# Reshaping a minibinder against a Psittacicella gerlachiana surface protein

A lysine, followed in the chain by a tyrosine, puts a positive charge among the aromatic loops of this site. The target is a surface protein from Psittacicella gerlachiana, possibly a single domain of it, and the binder has 63 residues.

Target sequence: MVATFAFTTFNGNLSRWDVSKVTNMSYMFFYAQKFNGYIKKWNVANVTNMEGMFKYALSFNVDIGKWDVSNVTNMKHMFAFAQSFNRNLNKWNVSQVTNMQGTFFYACAFNGNVSTWDVSKVTNMSGMFKKVPTLEVI

Starting binder: SLIDEAFDAIAKYRKTGDLNDLFYVLFLLHQIEDYFIENDPDEYEKELLDIVDQVREIVAALQ

The binder's helix 2 runs past that pair, target K55 and Y56, while helix 3 lies along target Y31, F81 and Y106. The structures and binding effects here, however plausible, are only computed predictions. Each variant is built on the current lead and compared with it.

## 1. Position 22

The change is L to F at position 22, in helix 2, where leucine makes no steady contact. The L22F variant is predicted to keep its affinity, and the starting design remains the current lead. The ring only grazes target F7, probably too lightly to matter, and binder H30 loses a hydrogen bond to target K55.

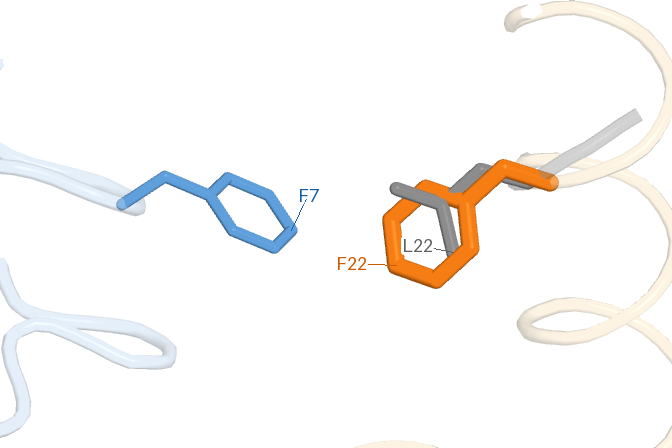
L22F beside target F7, with the old side chain gray, the new one orange and target residues blue. Each close-up shows one of several predicted models, with close polar atoms joined by dashes; the text counts only contacts that most of the models share.

## 2. Positions 27 and 56

This variant has F to D at position 27 (helix 2) and R to Q at position 56 (helix 3). F27 has no steady contact, while R56 packs on target L58 and makes a backbone hydrogen bond to target Q33.

Flag on F27D/R56Q: predicted affinity gain. Both changes enter the current lead. Binder Q56 keeps the old contacts and adds target Y56, and binder A60 gains a backbone hydrogen bond to target Q33. D27 stays off the interface. The shorter, neutral glutamine may fit more closely, though neither change is isolated.

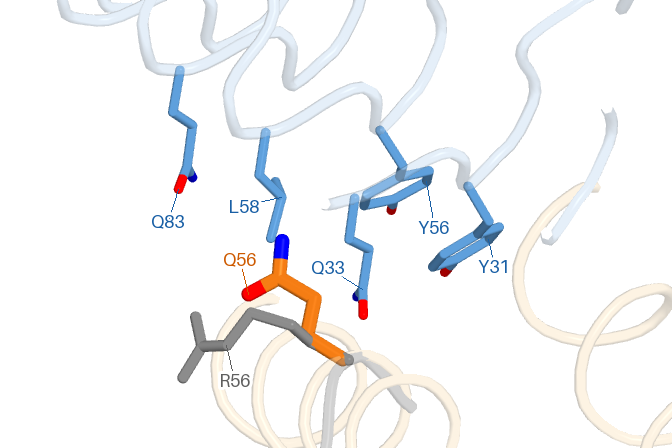
R56Q with target Y31, Q33, Y56, L58 and Q83.

## 3. Positions 30, 37 and 48

The changes are H to Y at position 30, I to A at position 37 and L to F at position 48. In helix 2, H30 brushes target Y27, K55 and H77, and I37 rests on target H77, Q101, G102, F105 and S126. L48, in helix 3, has no steady partner.

If these are introduced, the predicted verdict for binding is improvement, and all three join the current lead. Y30 hydrogen-bonds to target K76 and packs on H77. A37 makes a backbone-to-backbone hydrogen bond with target G127, and F48 meets target F81, F105 and Y106. Filling that aromatic patch is a plausible benefit, but the credit is shared.

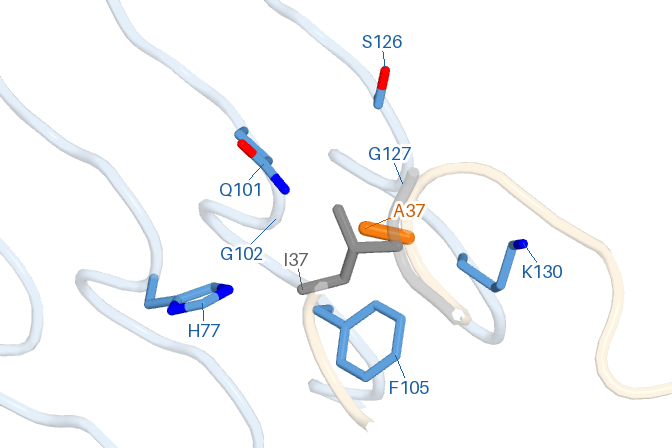
I37A with target H77, Q101, F105, S126 and G127.

## 4. Positions 33, 36 and 49

This variant makes E to A at position 33, F to A at position 36 and L to F at position 49. Binder E33, in helix 2, forms a salt bridge with target K55, hydrogen-bonds to Y56 and packs on Y56 and F105. F36 has a backbone hydrogen bond to target K130, and L49 lies on target F81 and Y106.

The variant is predicted to lose much of its affinity and is dropped. No reliable bound arrangement emerges. Alanine cannot replace the glutamate's polar bonds, though the other changes may also hurt.

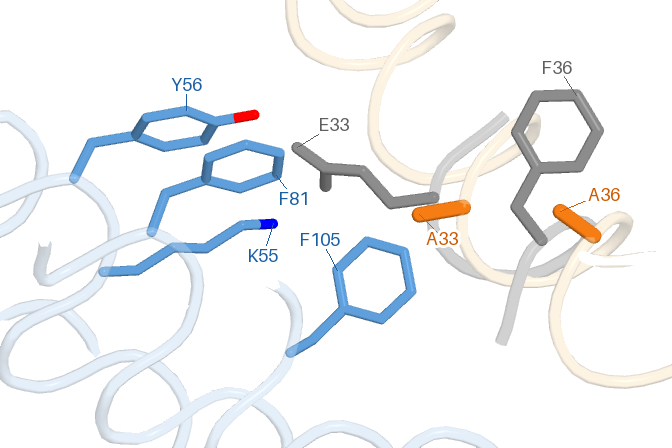
E33A and F36A, overlaid on the lead's pose, with target K55, Y56, F81 and F105.

## 5. Positions 29, 40 and 45

The changes are L to E at position 29, D to E at position 40 and E to Q at position 45. L29 skims target Y31 and Y56. Loop residue D40 pairs with target K130, while E45, in helix 3, pairs with target K131 and hydrogen-bonds to Y106.

Flag on this trio: large predicted affinity loss, so the current lead stands. The binder's placement becomes uncertain. Putting a charge beside the tyrosines or removing one beside K131 could each be responsible.

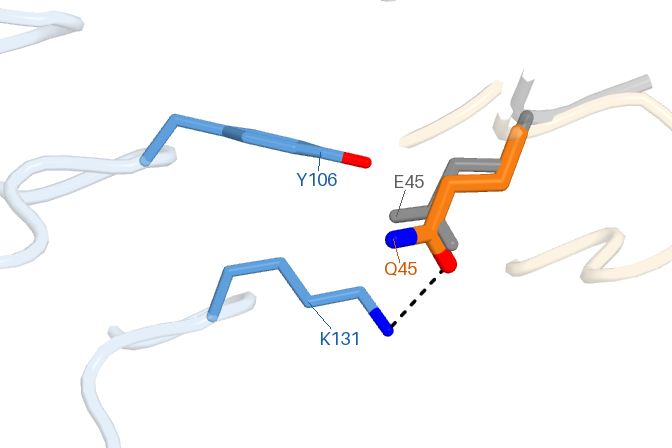
E45Q with target Y106 and K131.

## 6. Position 33

The sole change is E to M at position 33, replacing the partner of target K55 and Y56. If E33M is introduced, the predicted verdict is severe impairment, and it is not kept. The model finds no convincing way to seat the binder. Methionine offers similar reach without the carboxylate, which suggests that the salt bridge and hydrogen bond are what count.

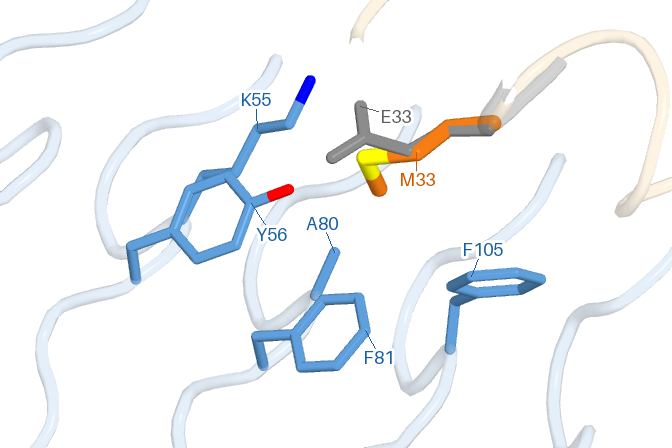
E33M with target K55, Y56, A80, F81 and F105.

## 7. Positions 30, 36 and 37

Helix 2 takes Y to E at position 30, F to V at position 36 and A to M at position 37. Y30 contacts target K76 and H77, F36 bonds through backbone to target K130, and A37 touches target Q101, S126 and G127.

This variant is predicted to keep its affinity, leaving the current lead in place. E30 holds on to target H77 but nears the like-charged E51. V36 packs on target F105 and K130, and M37 spreads across target H77, Q101, G102, F105 and G127. The extra packing brings no net benefit, perhaps because the changes offset one another.

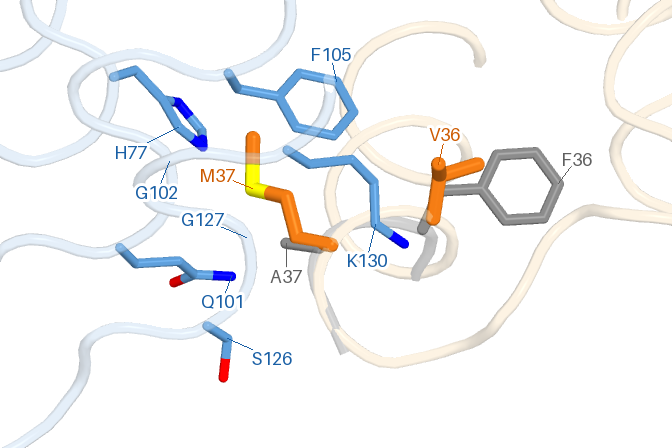
A37M and F36V with target H77, Q101, F105, G127 and K130.

## 8. Positions 49 and 55

Helix 3 takes L to Y at position 49 and V to Y at position 55. L49 sits against target F81 and Y106, and binder V55 against target Y31.

Flag on L49Y/V55Y: steep predicted affinity loss. Neither is retained, and no dependable complex is modelled. Tyrosine may be too bulky where compact aliphatic side chains already meet the target's rings.

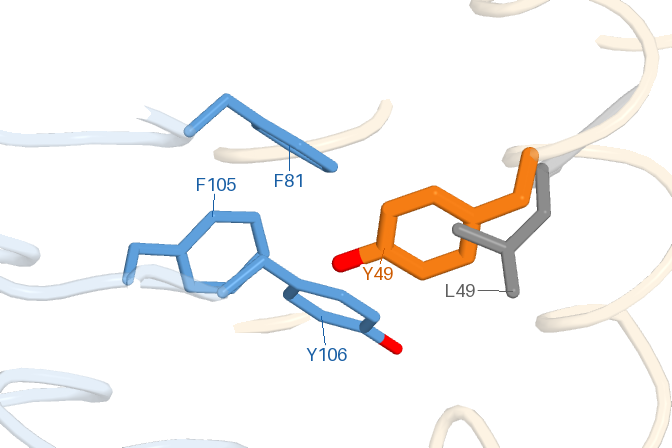
L49Y, overlaid on the lead's pose, with target F81, F105 and Y106.

## 9. Positions 20, 41 and 56

The changes are N to D at position 20, P to S at position 41 and Q to E at position 56. N20 has no steady contact, and loop residue P41 grazes target Y106 and K130. Binder Q56 contacts target Q33, Y56 and L58.

If these are introduced, the predicted verdict is essentially no change, and none is kept. D20 makes no contact, S41 skims target K130, and binder E56 loses target Y56. Binder D42 gains a salt bridge to target K131, so small gains and losses may balance.

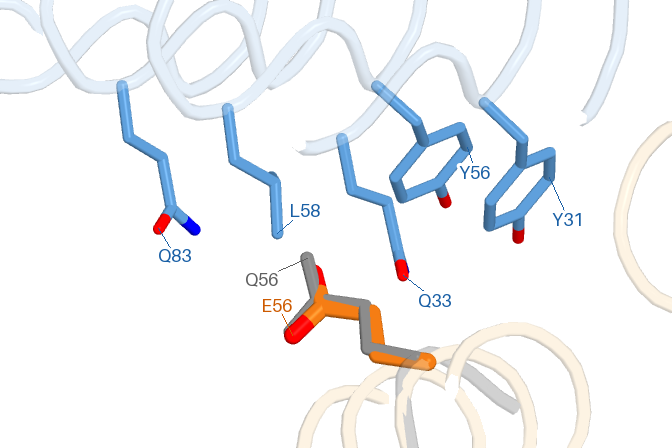
Q56E with target Y31, Q33, Y56, L58 and Q83.

## 10. Positions 38 and 63

This variant has E to A at position 38 and Q to R at position 63. E38, ending helix 2, lightly touches target Q101 and S126, while the terminal Q63 packs on target T9.

The E38A/Q63R variant is predicted to lose affinity and is set aside. A38 only brushes target S126, and R63 finds no steady partner. Losing these edge contacts may explain the decline.

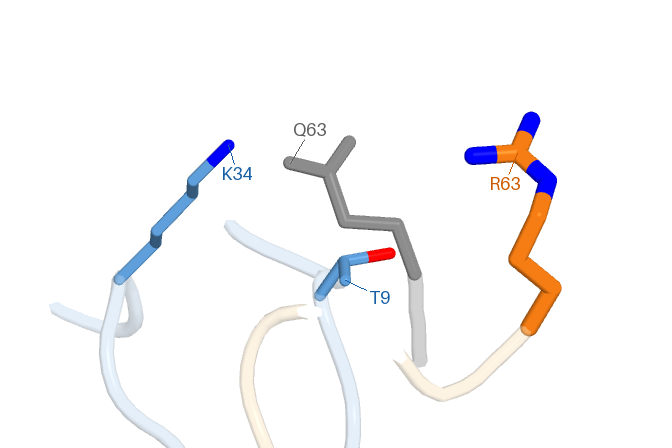
Q63R with target T9 and K34.

## 11. Positions 29 and 38

The changes are L to F at position 29 and E to K at position 38. L29 lightly contacts target Y31 and Y56, and E38 target Q101 and S126.

Flag on L29F/E38K: large predicted affinity loss, and the current lead stays. The binding mode is unresolved, and such faint starting contacts do not explain why. Crowding by the ring or repulsion from the lysine-rich site are possibilities.

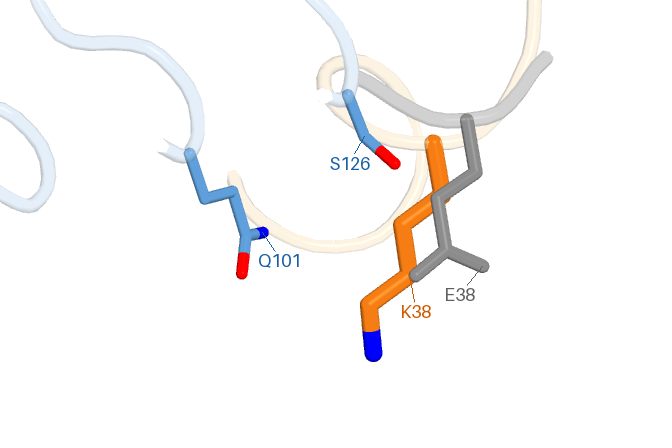
E38K with target Q101 and S126.

## 12. Positions 26 and 33

Helix 2 takes L to K at position 26 and E to K at position 33. L26 packs on target F7 and Y31, and binder E33 engages target K55, Y56 and F105.

If both are introduced, the predicted verdict is severe impairment, so they are discarded. No trustworthy placement results. One lysine would presumably repel target K55, while the other would put a charge on a hydrophobic patch.

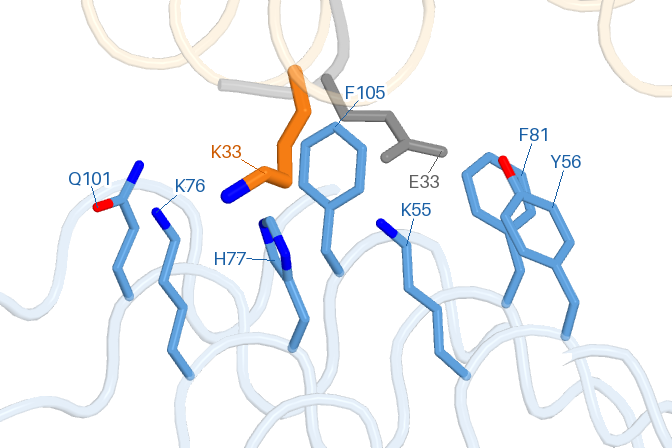
E33K, overlaid on the lead's pose, with target K55, Y56, H77, F81 and F105.

## 13. Position 30

The change is Y to E at position 30, this time alone. The tyrosine hydrogen-bonds to target K76 and packs on H77.

The Y30E variant is predicted to gain affinity and becomes the current lead. E30 hydrogen-bonds to target Y27 and still packs on H77, while binder A37 picks up target F105. Nearby target K55 and K76 may favor an acid enough to outweigh E51. By comparison, the changes at 36 and 37 seem to mask this benefit in variant 7.

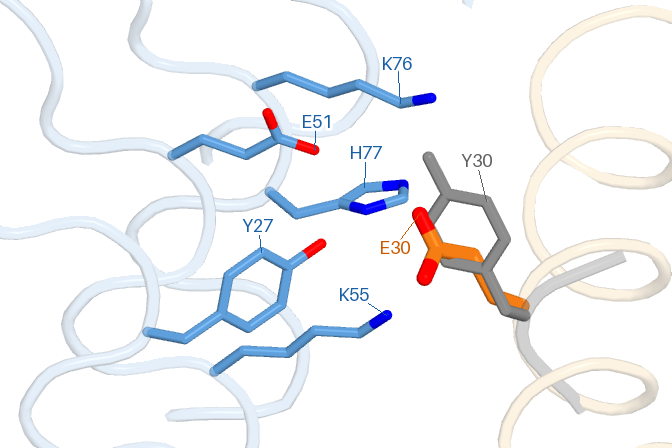
Y30E with target Y27, E51, K55, K76 and H77.

## 14. Positions 26 and 30

The changes are L to M at position 26 and E to L at position 30. L26 rests on target F7 and Y31, and E30 contacts target Y27 and H77.

Flag on L26M/E30L: predicted affinity loss, so neither carries forward. M26 preserves both ring contacts, but L30 barely reaches target K55 and H77. A nonpolar side chain in this polar spot is the likelier cause, although it is not tested alone.

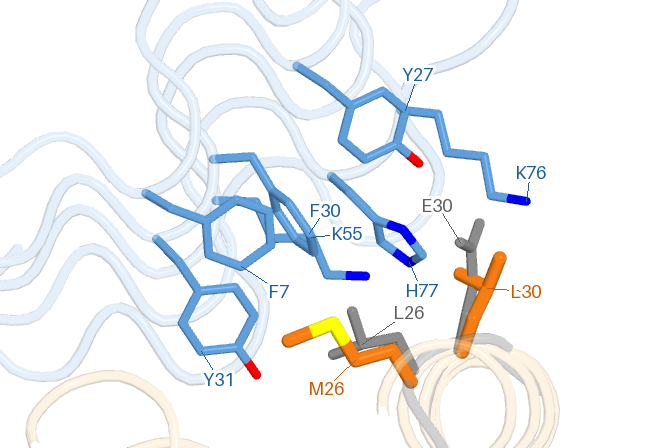
L26M and E30L with target F7, Y27, Y31, K55 and H77.

## 15. Positions 36 and 41

This variant has F to R at position 36 and P to S at position 41. F36 now only grazes target F105 and K130, and P41 has no steady contact.

If both are introduced, the predicted verdict is improvement, and they enter the current lead. R36 touches the target only lightly, but S41 makes a backbone hydrogen bond to target K130. Binder D42 pairs with target K130 and K131, while E45 gives up K131 and packs on Y106, and E30 loses its bond to target Y27. Removing proline may let the loop settle against the lysines. However, S41 also appears in variant 9 with no net gain, so it cannot take sole credit.

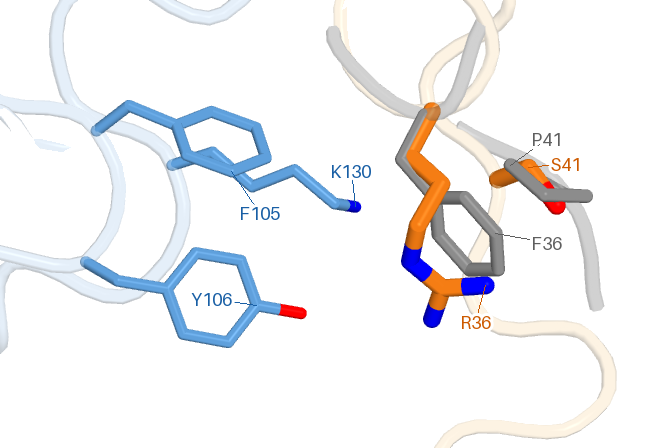
F36R and P41S with target F105, Y106 and K130.

## 16. Positions 29 and 33

The changes are L to G at position 29 and E to M at position 33. L29 skims target Y31 and Y56, and binder E33 bonds to target K55 and Y56.

The L29G/E33M variant is predicted to lose much of its affinity and is dropped. G29 has no steady contact and may loosen the helix. M33 packs on target K55, Y56, H77, F81 and F105, yet broad packing apparently cannot replace the polar bonds, consistent with variant 6.

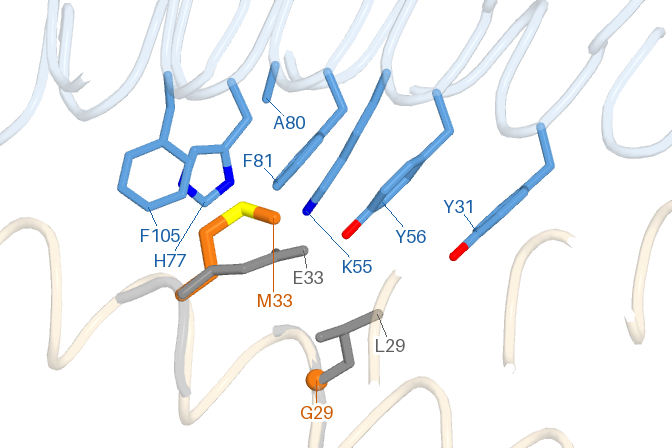
E33M and L29G with target Y31, K55, Y56, H77, F81 and F105.

## 17. Positions 33 and 60

This variant makes E to D at position 33 and A to N at position 60. Binder E33 contacts target K55, Y56 and F105, and A60, in helix 3, has a backbone hydrogen bond to target Q33.

Flag on E33D/A60N: large predicted affinity loss, and the current lead holds. The complex cannot be modelled with confidence. Aspartate keeps the charge but may be too short to reach its partners, though N60 could contribute.

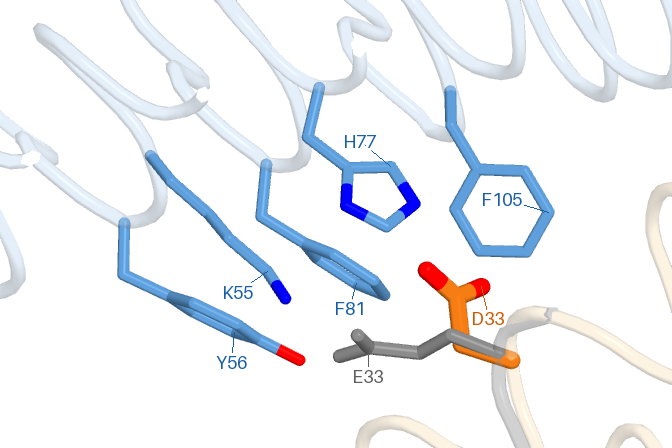
E33D, overlaid on the lead's pose, with target K55, Y56, H77, F81 and F105.

## 18. Positions 26, 34 and 45

The changes are L to Y at position 26, D to E at position 34 and E to R at position 45. L26 packs on target F7 and Y31. D34 pairs with target K76 and hydrogen-bonds to H77 and Q101, and E45 bonds to and packs on target Y106.

If these are introduced, the predicted verdict is severe impairment, and they are not kept. The binder adopts a different pose: Y26 meets target F7, F30, Y56 and I138, E34 moves to target F105 and K130, and R45 has no steady contact. Added bulk, added length or the reversed charge could drive the shift.

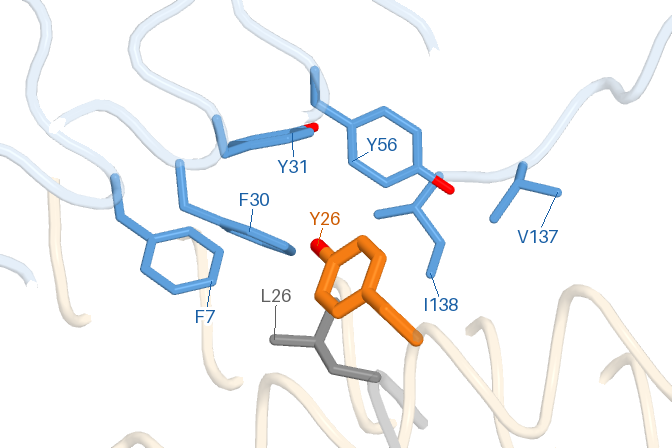
L26Y with target F7, F30, Y31, Y56, V137 and I138.

## What the target wants

The best design is variant 15, predicted to bind far better than the start and with a confidently modelled interface. It carries F27D, H30E, F36R, I37A, P41S, L48F and R56Q.

Final binder: SLIDEAFDAIAKYRKTGDLNDLFYVLDLLEQIEDYRAENDSDEYEKEFLDIVDQVQEIVAALQ

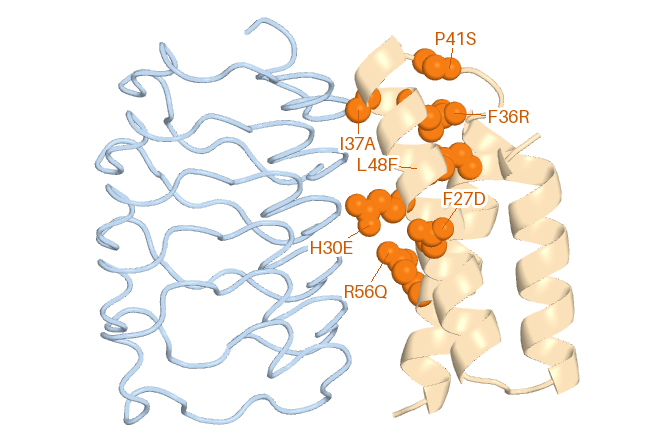
The final complex, with the target pale blue, the binder pale orange and side chains that differ from the start as orange spheres.

The predictions favor acidic side chains facing the target's lysines. The clearest case is binder E33, against target K55 and Y56: every variant that replaces it fares far worse, though only methionine is tested alone. Glutamate is also favored at position 30, where it forms a salt bridge with target K55 in the final model. Binder D34 serves target K76, and D40 and D42, on either side of S41, serve K130 and K131.

Hydrophobic packing carries much of the rest. Binder L26, V55 and V59 cover the target's F7 and Y31 patch, and A37, F48, L49 and V52 meet the rings of target Y56, F81, F105 and Y106. At the edges, the models favor keeping binder E45 by target Y106, Q56 by target Q33 and L58, and Q63 by target T9.

The predictions argue against removing the acid at position 33. More tentatively, since these changes come in groups, they disfavor positive charge at binder positions 26, 38, 45 and 63, larger rings at 26, 29, 49 and 55, and leucine at 30.